Client: What is the most distinctive residue at this site?

Consultant: A tyrosine on one of the target's strands, offering both an aromatic face and a hydroxyl group. Every structure and effect on binding discussed here comes from computation, with nothing measured.

Client: The target is a bacterial DUF3168 domain-containing protein: MSWTRTLAHGLAEHLAAEGIGIYRRAGNYLESEVGIVIGTVPAAPARVLVLSLYPLFDDVDQADSVLGLQVRTRSDGPDPREVFDRLDDVFDLLHGATHLDLGGVFVHLVMRTSSVPMSRDQSGRYEHADTYQLTAHRPGAHRS

The starting design is a 78-residue minibinder: SRRLREELAEAREQLVNAEQNMALELDAIQERREERGGGGDDEEDAADDRRLARRRAQVFRYAQRVQQLEQQLRQQQQ

The predicted pose of the binder on its target:
Amino acid sequence: MSWTRTLAHGLAEHLAAEGIGIYRRAGNYLESEVGIVIGTVPAAPARVLVLSLYPLFDDVDQADSVLGLQVRTRSDGPDPREVFDRLDDVFDLLHGATHLDLGGVFVHLVMRTSSVPMSRDQSGRYEHADTYQLTAHRPGAHRS
Amino acid sequence: SRRLREELAEAREQLVNAEQNMALELDAIQERREERGGGGDDEEDAADDRRLARRRAQVFRYAQRVQQLEQQLRQQQQ
């Protein structure tokens, strides 16, 4: 499993362990759950927290990499309060966190960089995306 | 300034979607390479590089648009 996917799974497991939602590597989520997923925004369950990782900066010499982490979440209807409460919980957990071990990937620092309301989806469900910057250790043959 | 704020909100949403699409493309590239057992196929790798480059360019364009709109809003506040 690639380094990036390992980090994504570690993030999902960490958020689940802290009570943000339920993470399953395989299988379906119950209608009552807040499903933590990586990648595509699913049609169900209505309440999801979608994690997306993408590269921002990879130092040539030092084994530090900077990634963007998008935390996109959806309510089961048009009321945004549930979404704001969930994102505040994620913020309290992640913003300013240091020295995290996420699935075996060492993360030096996490900080929120933006908070963006999204258009409601086709079912009228409210969505909002917070973006974090992660500085993580990524060793390689040419980096130290 | 209302129009400028509406344009900024739209650009920020487009940037969020572009970033998600780039993350999905990277994941798809990794899945295709795992299916091949890591063996090289130069044409498939070049096509994947072009797909990723297009995603990066789209992210860059929306990020630039957001920065430009933020600067315009700051100038109106002076």

How do they meet?

Consultant: The binder's first helix lies across the target's strands and loops. Binder E19 and M22 touch that tyrosine, Y54. On one side, binder V16 sits against target V116, M118 and A129; on the other, binder D27 forms a salt bridge with target R5.

Client: What does L24→F/E31→F/E34→D do to the binder?

Consultant: The model makes it far less likely to bind and finds no reliable pose. L24 originally rests against target G39, where a rigid ring may fit poorly, while E31 and E34 only graze the target's N-terminal end. The cause stays open.

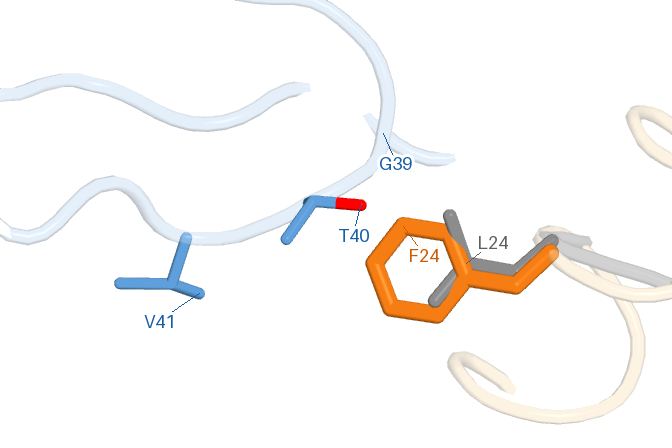
L24→F is overlaid on the starting pose near target G39, T40 and V41, with the old side chain gray, the new one orange and target residues blue. Only one of the repeated predictions is pictured each time, with dashes for its possible hydrogen bonds; the text counts only contacts that most of the models share.

Client: And E13→R/N17→H?

Consultant: Also far less likely to bind, by the model, with no trustworthy placement. E13 hydrogen-bonds to target S119, including its backbone, and N17 to target R72. Reversing one charge and swapping an amide for a ring could disrupt both.

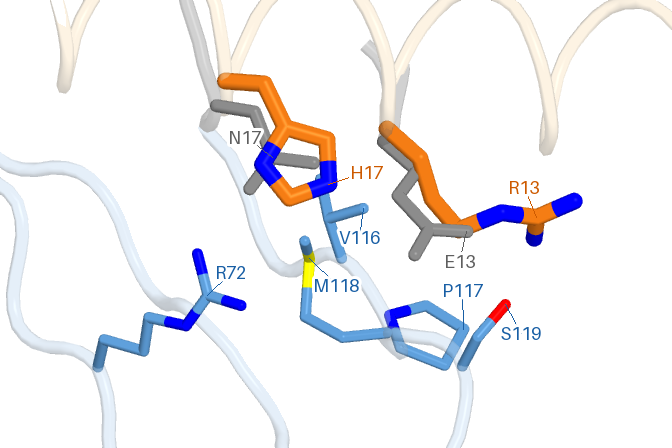
E13→R/N17→H is overlaid on the starting pose beside target R72, M118 and S119.

Client: What about M22→F/L26→F/E34→D?

Consultant: This variant is more likely to bind, by the model, and becomes the current lead. F22 keeps methionine's contact with target Y54 and adds P55, while F26 keeps leucine's contact with P55 and adds T4. The shorter D34 hydrogen-bonds to the backbone of target S2, though binder V16 loses some contact with target Q70. Aromatic rings often sit well against tyrosine and proline, a plausible explanation, but the changes share the credit.

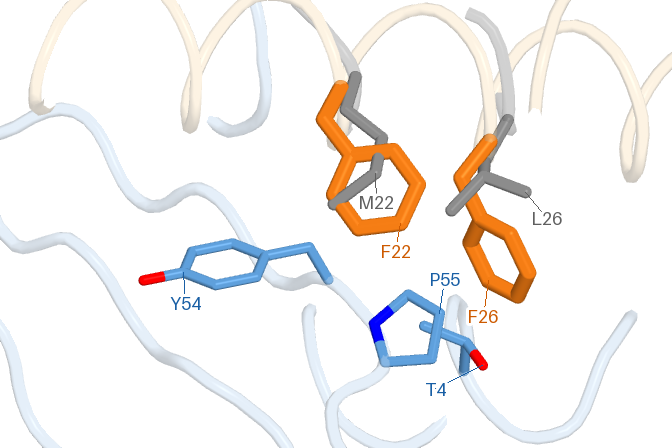
M22→F/L26→F is shown with target T4, Y54 and P55.

Client: How does V16→A/D27→V compare with that lead?

Consultant: Predicted binding becomes far less likely. A16 keeps the backbone hydrogen bond to target Q70 and still touches M118, but no longer reaches V116 or A129. V27 gives up the salt bridge with target R5 and makes no lasting contact in return. Both side chains may be too short to cover the nonpolar surface nearby.

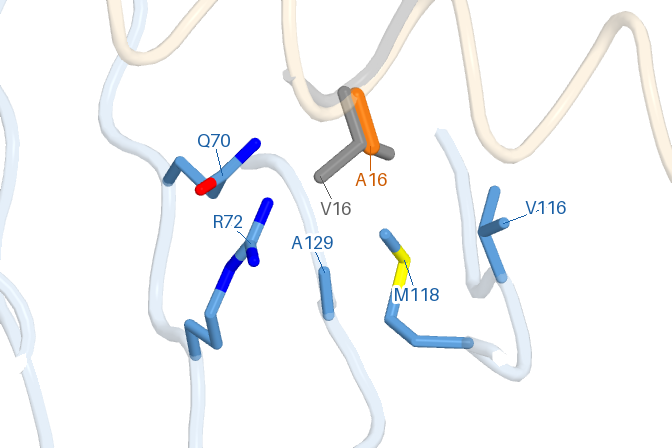
V16→A is shown among target Q70, V116, M118 and A129.

Client: Take Q20→N/D34→Y/R56→M.

Consultant: By the model, it is much less likely to bind, and its position is uncertain. In the lead, Q20 hydrogen-bonds to target R72 and the G39 backbone, a span that asparagine may not manage. The other changes put backbone hydrogen bonds at risk: D34's to target S2, and that of R56, on the binder's second helix, to target P55.

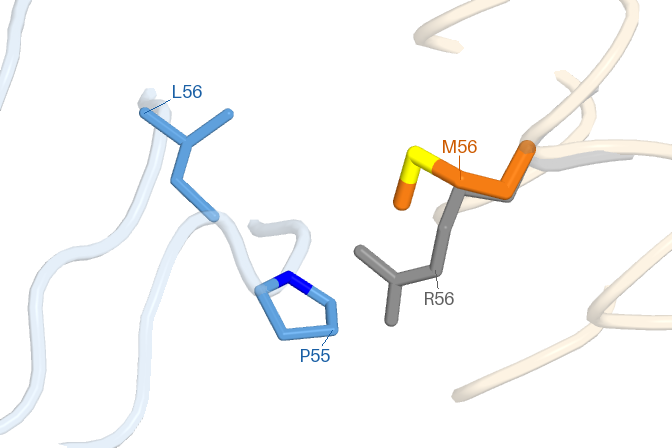
R56→M is overlaid on the lead's pose near target P55 and L56.

Client: What happens with E19→K/F22→M/D34→L?

Consultant: The predicted chance of binding drops sharply, and no dependable complex emerges. Lysine cannot accept a hydrogen bond from target Y54 as E19 can, methionine removes the neighboring ring, and leucine's side chain cannot bond to target S2. Methionine at 22 docks in the starting design, so that reversal alone seems an incomplete explanation.

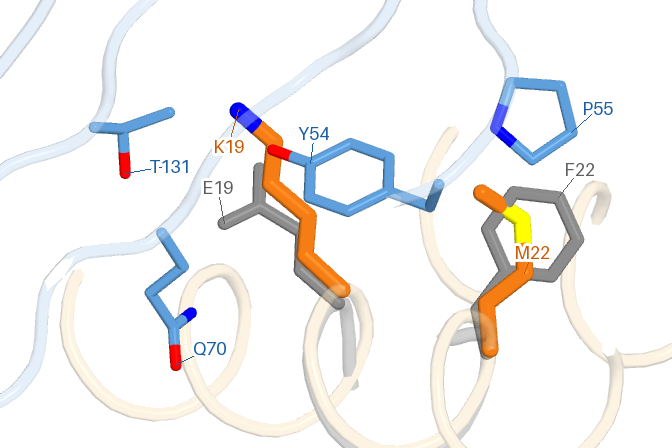
E19→K/F22→M is overlaid on the lead's pose around target Y54 and P55.

Client: And D27→E/Q30→R/E31→Q?

Consultant: Far less likely to bind, says the model, which cannot settle on a pose. In the lead, D27 and E31 both form salt bridges with target R5, while Q30 only brushes S2. The variant lengthens one acid, neutralizes the other and adds a positive charge that may repel R5.

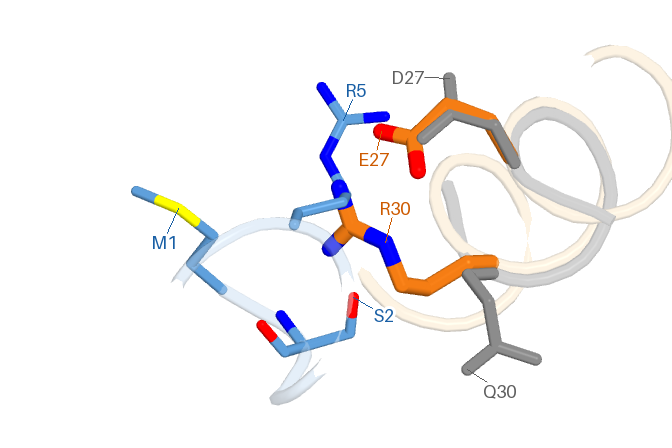
D27→E/Q30→R is overlaid on the lead's pose by target M1, S2 and R5.

Client: How about Q20→F/F22→L/F26→K?

Consultant: This one is much less likely to bind than the lead, by the model, and lacks a credible pose. Phenylalanine cannot make Q20's hydrogen bonds to target G39 and R72. Both rings over target P55 also disappear, one replaced by a charged lysine that probably suits the nonpolar patch poorly.

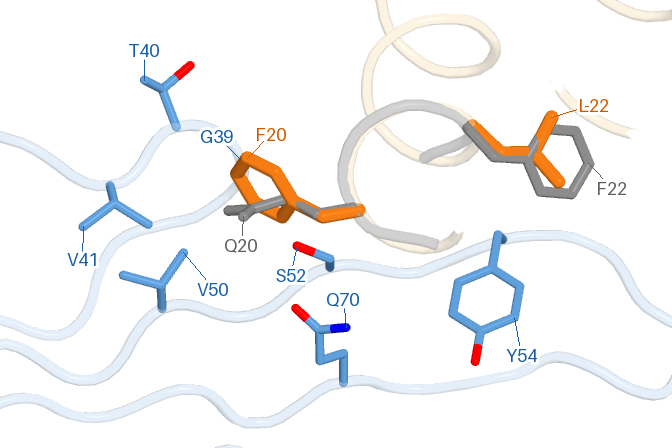
Q20→F/F22→L is overlaid on the lead's pose near target G39, V41 and Y54.

Client: What comes of E13→K/Q20→Y/A23→I?

Consultant: The model rates it far less likely to bind. K13 still touches target M118 and bonds to S119, but loses the bond to the S119 backbone. Y20 trades target G39 and R72 for contact with V41 and a hydrogen bond to its backbone. I23 touches target S52 and Y54, as alanine does. Meanwhile, binder E19 loses its hold on target Y54, and binder F22 leaves P55. The added bulk may displace the helix, so new contacts come at the expense of existing ones.

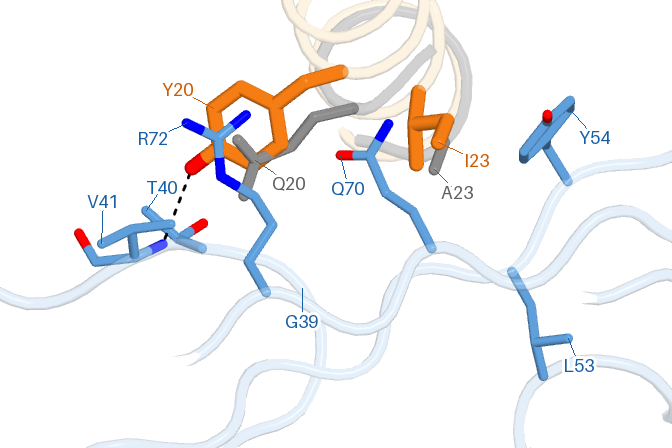
Q20→Y/A23→I is shown with target G39, V41, Y54 and R72.

Client: And E13→Y/V16→N?

Consultant: Binding is far less likely in the model, with no convincing arrangement of the chains. Asparagine puts a polar amide where valine meets the nonpolar side chains of target V116, M118 and A129. Tyrosine is also unlikely to reproduce E13's bonds to target S119.

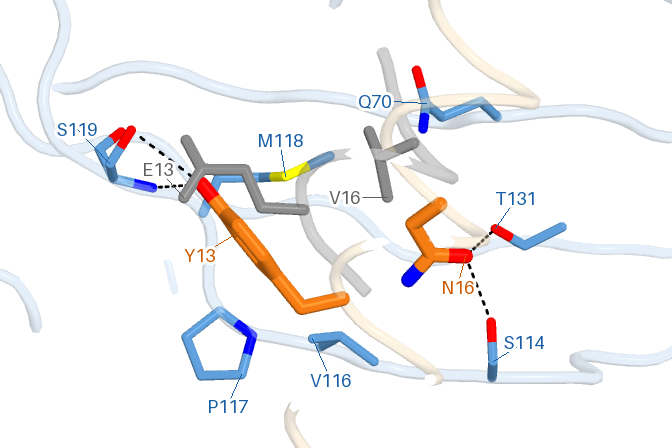
V16→N/E13→Y is shown near target V116, M118 and S119.

Client: What does the model say of E19→Y/D34→K?

Consultant: That it is much less likely to bind, with its placement unresolved. A ring at 19 may crowd target Y54, where glutamate fits and hydrogen-bonds. K34 replaces the acid bonded to target S2 and brings positive charge toward R5.

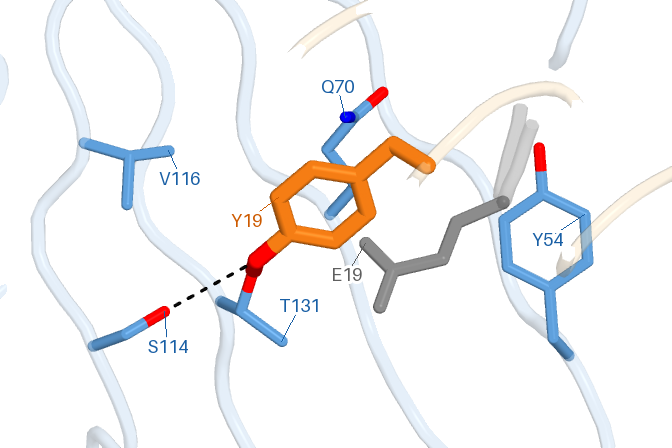
E19→Y is shown beside target Y54, Q70 and T131.

Client: Consider R12→H/E31→P.

Consultant: The variant falls far below the lead in predicted likelihood of binding and has no reliable pose. R12 lies against target V116, which the shorter histidine may not reach. Proline removes E31's salt bridge with target R5 and, lacking a backbone NH, tends to break helices.

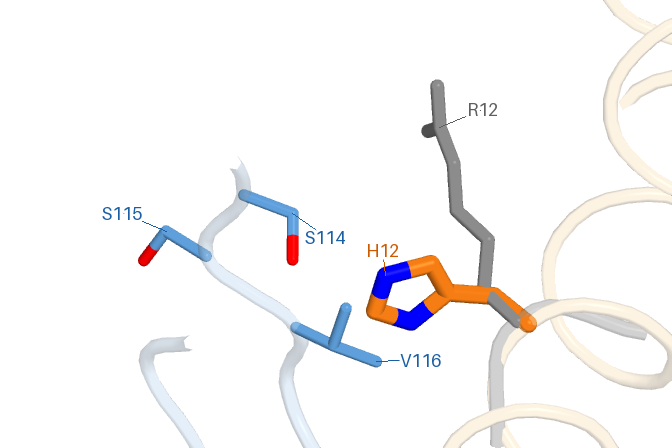
R12→H is overlaid on the lead's pose near target S114, S115 and V116.

Client: And R12→K/E19→M/L24→M?

Consultant: Much less likely to bind, by the model, and it cannot be placed with confidence. Lysine retains a long, charged chain for target V116, and M24 stays nonpolar for target G39. M19 gives up the carboxylate that bonds to target Y54, making it the likeliest suspect, though it is not tested alone.

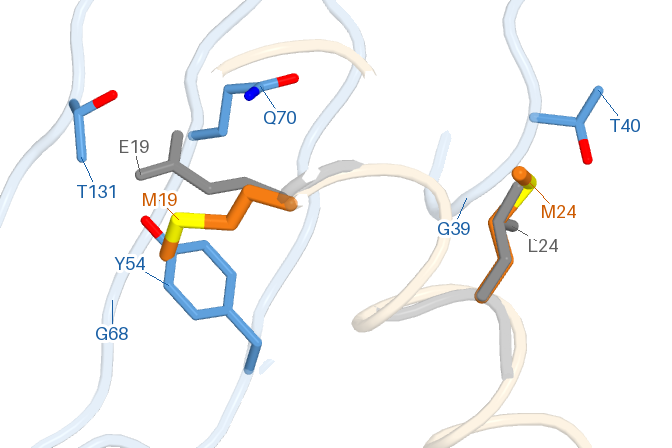
E19→M/L24→M is overlaid on the lead's pose near target G39 and Y54.

Client: How does R12→W/N21→D/Q30→M fare?

Consultant: Its modelled chance of binding is far lower, with the docking in doubt. Tryptophan may be too bulky where R12 meets target V116. N21 has no persistent target contact and Q30 only skims target S2, so the contacts say little about those changes.

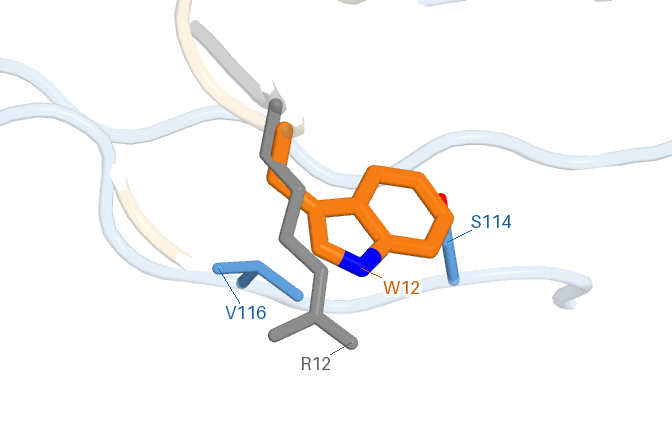
R12→W is shown beside target S114 and V116.

Client: What about N17→V/E19→V/D34→R?

Consultant: The model finds it far less likely to bind and offers no firm pose. Valine side chains cannot make N17's hydrogen bond to target R72 or E19's to target Y54, and their branching suits helices poorly. R34 also reverses the charge beside target S2.

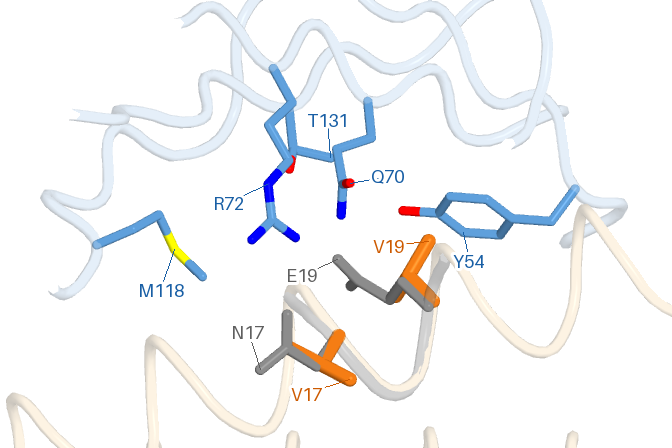
E19→V/N17→V is overlaid on the lead's pose with target Y54, Q70 and R72.

Client: And V16→M/N17→I/D27→W?

Consultant: Binding again becomes much less likely, by the model, and the pose is unreliable. Methionine may overfill valine's spot among target V116, M118 and A129. Isoleucine forfeits the bond to target R72, and tryptophan puts a large ring where aspartate pairs with target R5.

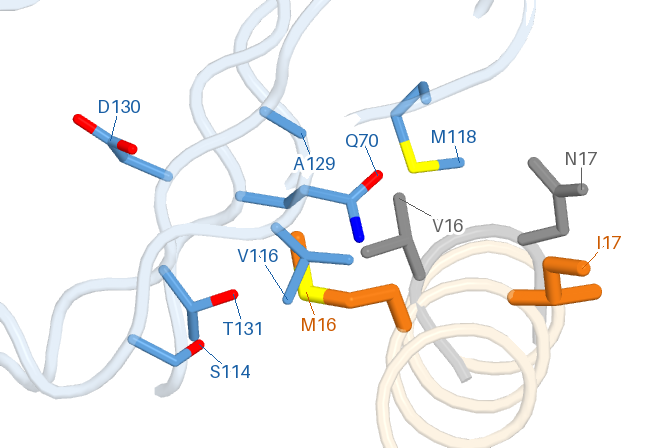
V16→M/N17→I is shown near target Q70, V116, M118 and A129.

Client: What is the effect of E13→M/F26→A/E31→R?

Consultant: A steep fall in the predicted likelihood of binding, without a trustworthy complex. Methionine lacks E13's carboxylate for target S119, and alanine removes the ring covering target T4 and P55. Arginine at 31 turns an attraction to target R5 into probable repulsion.

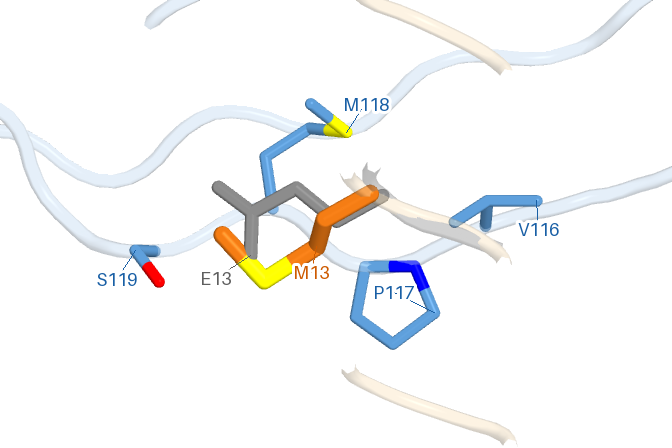
E13→M is overlaid on the lead's pose beside target V116, M118 and S119.

Client: And R12→K/D27→L?

Consultant: By the model, it is more likely to bind, and it takes over as the current lead. K12 touches target V116 just as arginine does. L27 exchanges the salt bridge for close contact with target R5, and binder E31 loses its salt bridge too. However, binder Q30 now lies against R5, while binder A23 gains target L53 and binder D34 gains target M1. D34 also forms a salt bridge with R5 in this design. Leucine may cover the nonpolar stem of R5, which valine fails to reach in the earlier variant, but neither change is isolated.

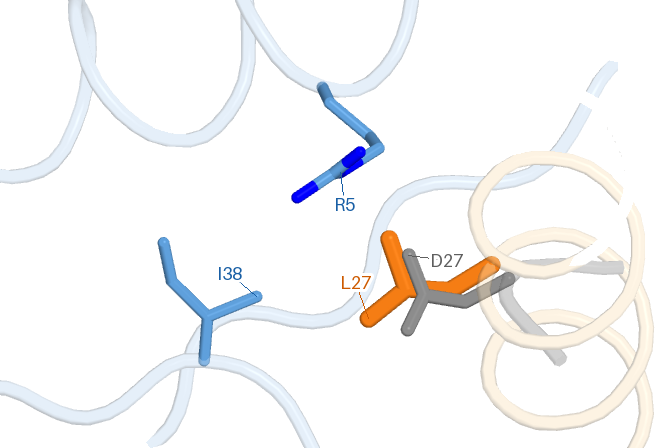
D27→L is shown with target R5 and I38.

Client: Which design is best overall?

Consultant: That one, carrying R12→K/M22→F/L26→F/D27→L/E34→D. By the model, it is far more likely to bind than the start, and its interface is predicted with confidence.

Its sequence is: SRRLREELAEAKEQLVNAEQNFALEFLAIQERRDERGGGGDDEEDAADDRRLARRRAQVFRYAQRVQQLEQQLRQQQQ

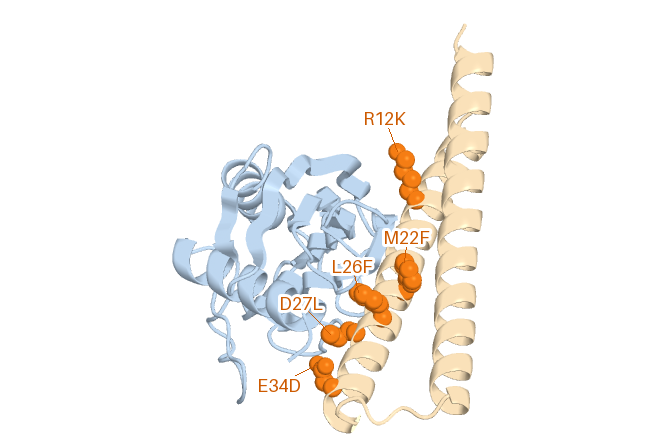
The whole final complex has the target in pale blue, the binder in pale orange and the side chains that differ from the start as orange spheres.

Client: So what does this target want from a binder?

Consultant: The predictions favor a helix that alternates nonpolar contacts with well-placed hydrogen bonds. At its center, they favor glutamate at binder position 19 for target Y54, phenylalanines at 22 and 26 over target Y54, P55 and T4, a small alanine at 23 against the strand, and leucine at 24 by target G39.

Toward one end, they favor valine at 16 for target V116, M118 and A129, lysine or arginine at 12, glutamate at 13 for target S119, and the amides N17 and Q20 for target R72. Toward the other, they favor leucine at 27 against target R5 and aspartate at 34 for target S2 and R5.

Since the changes come in groups, the warnings are inferences: avoid bulk at 20 and 23, shrinking 16 or making it polar, removing the hydrogen bonds at 13, 17, 19 and 20, adding positive charge near target R5, and putting proline in the helix.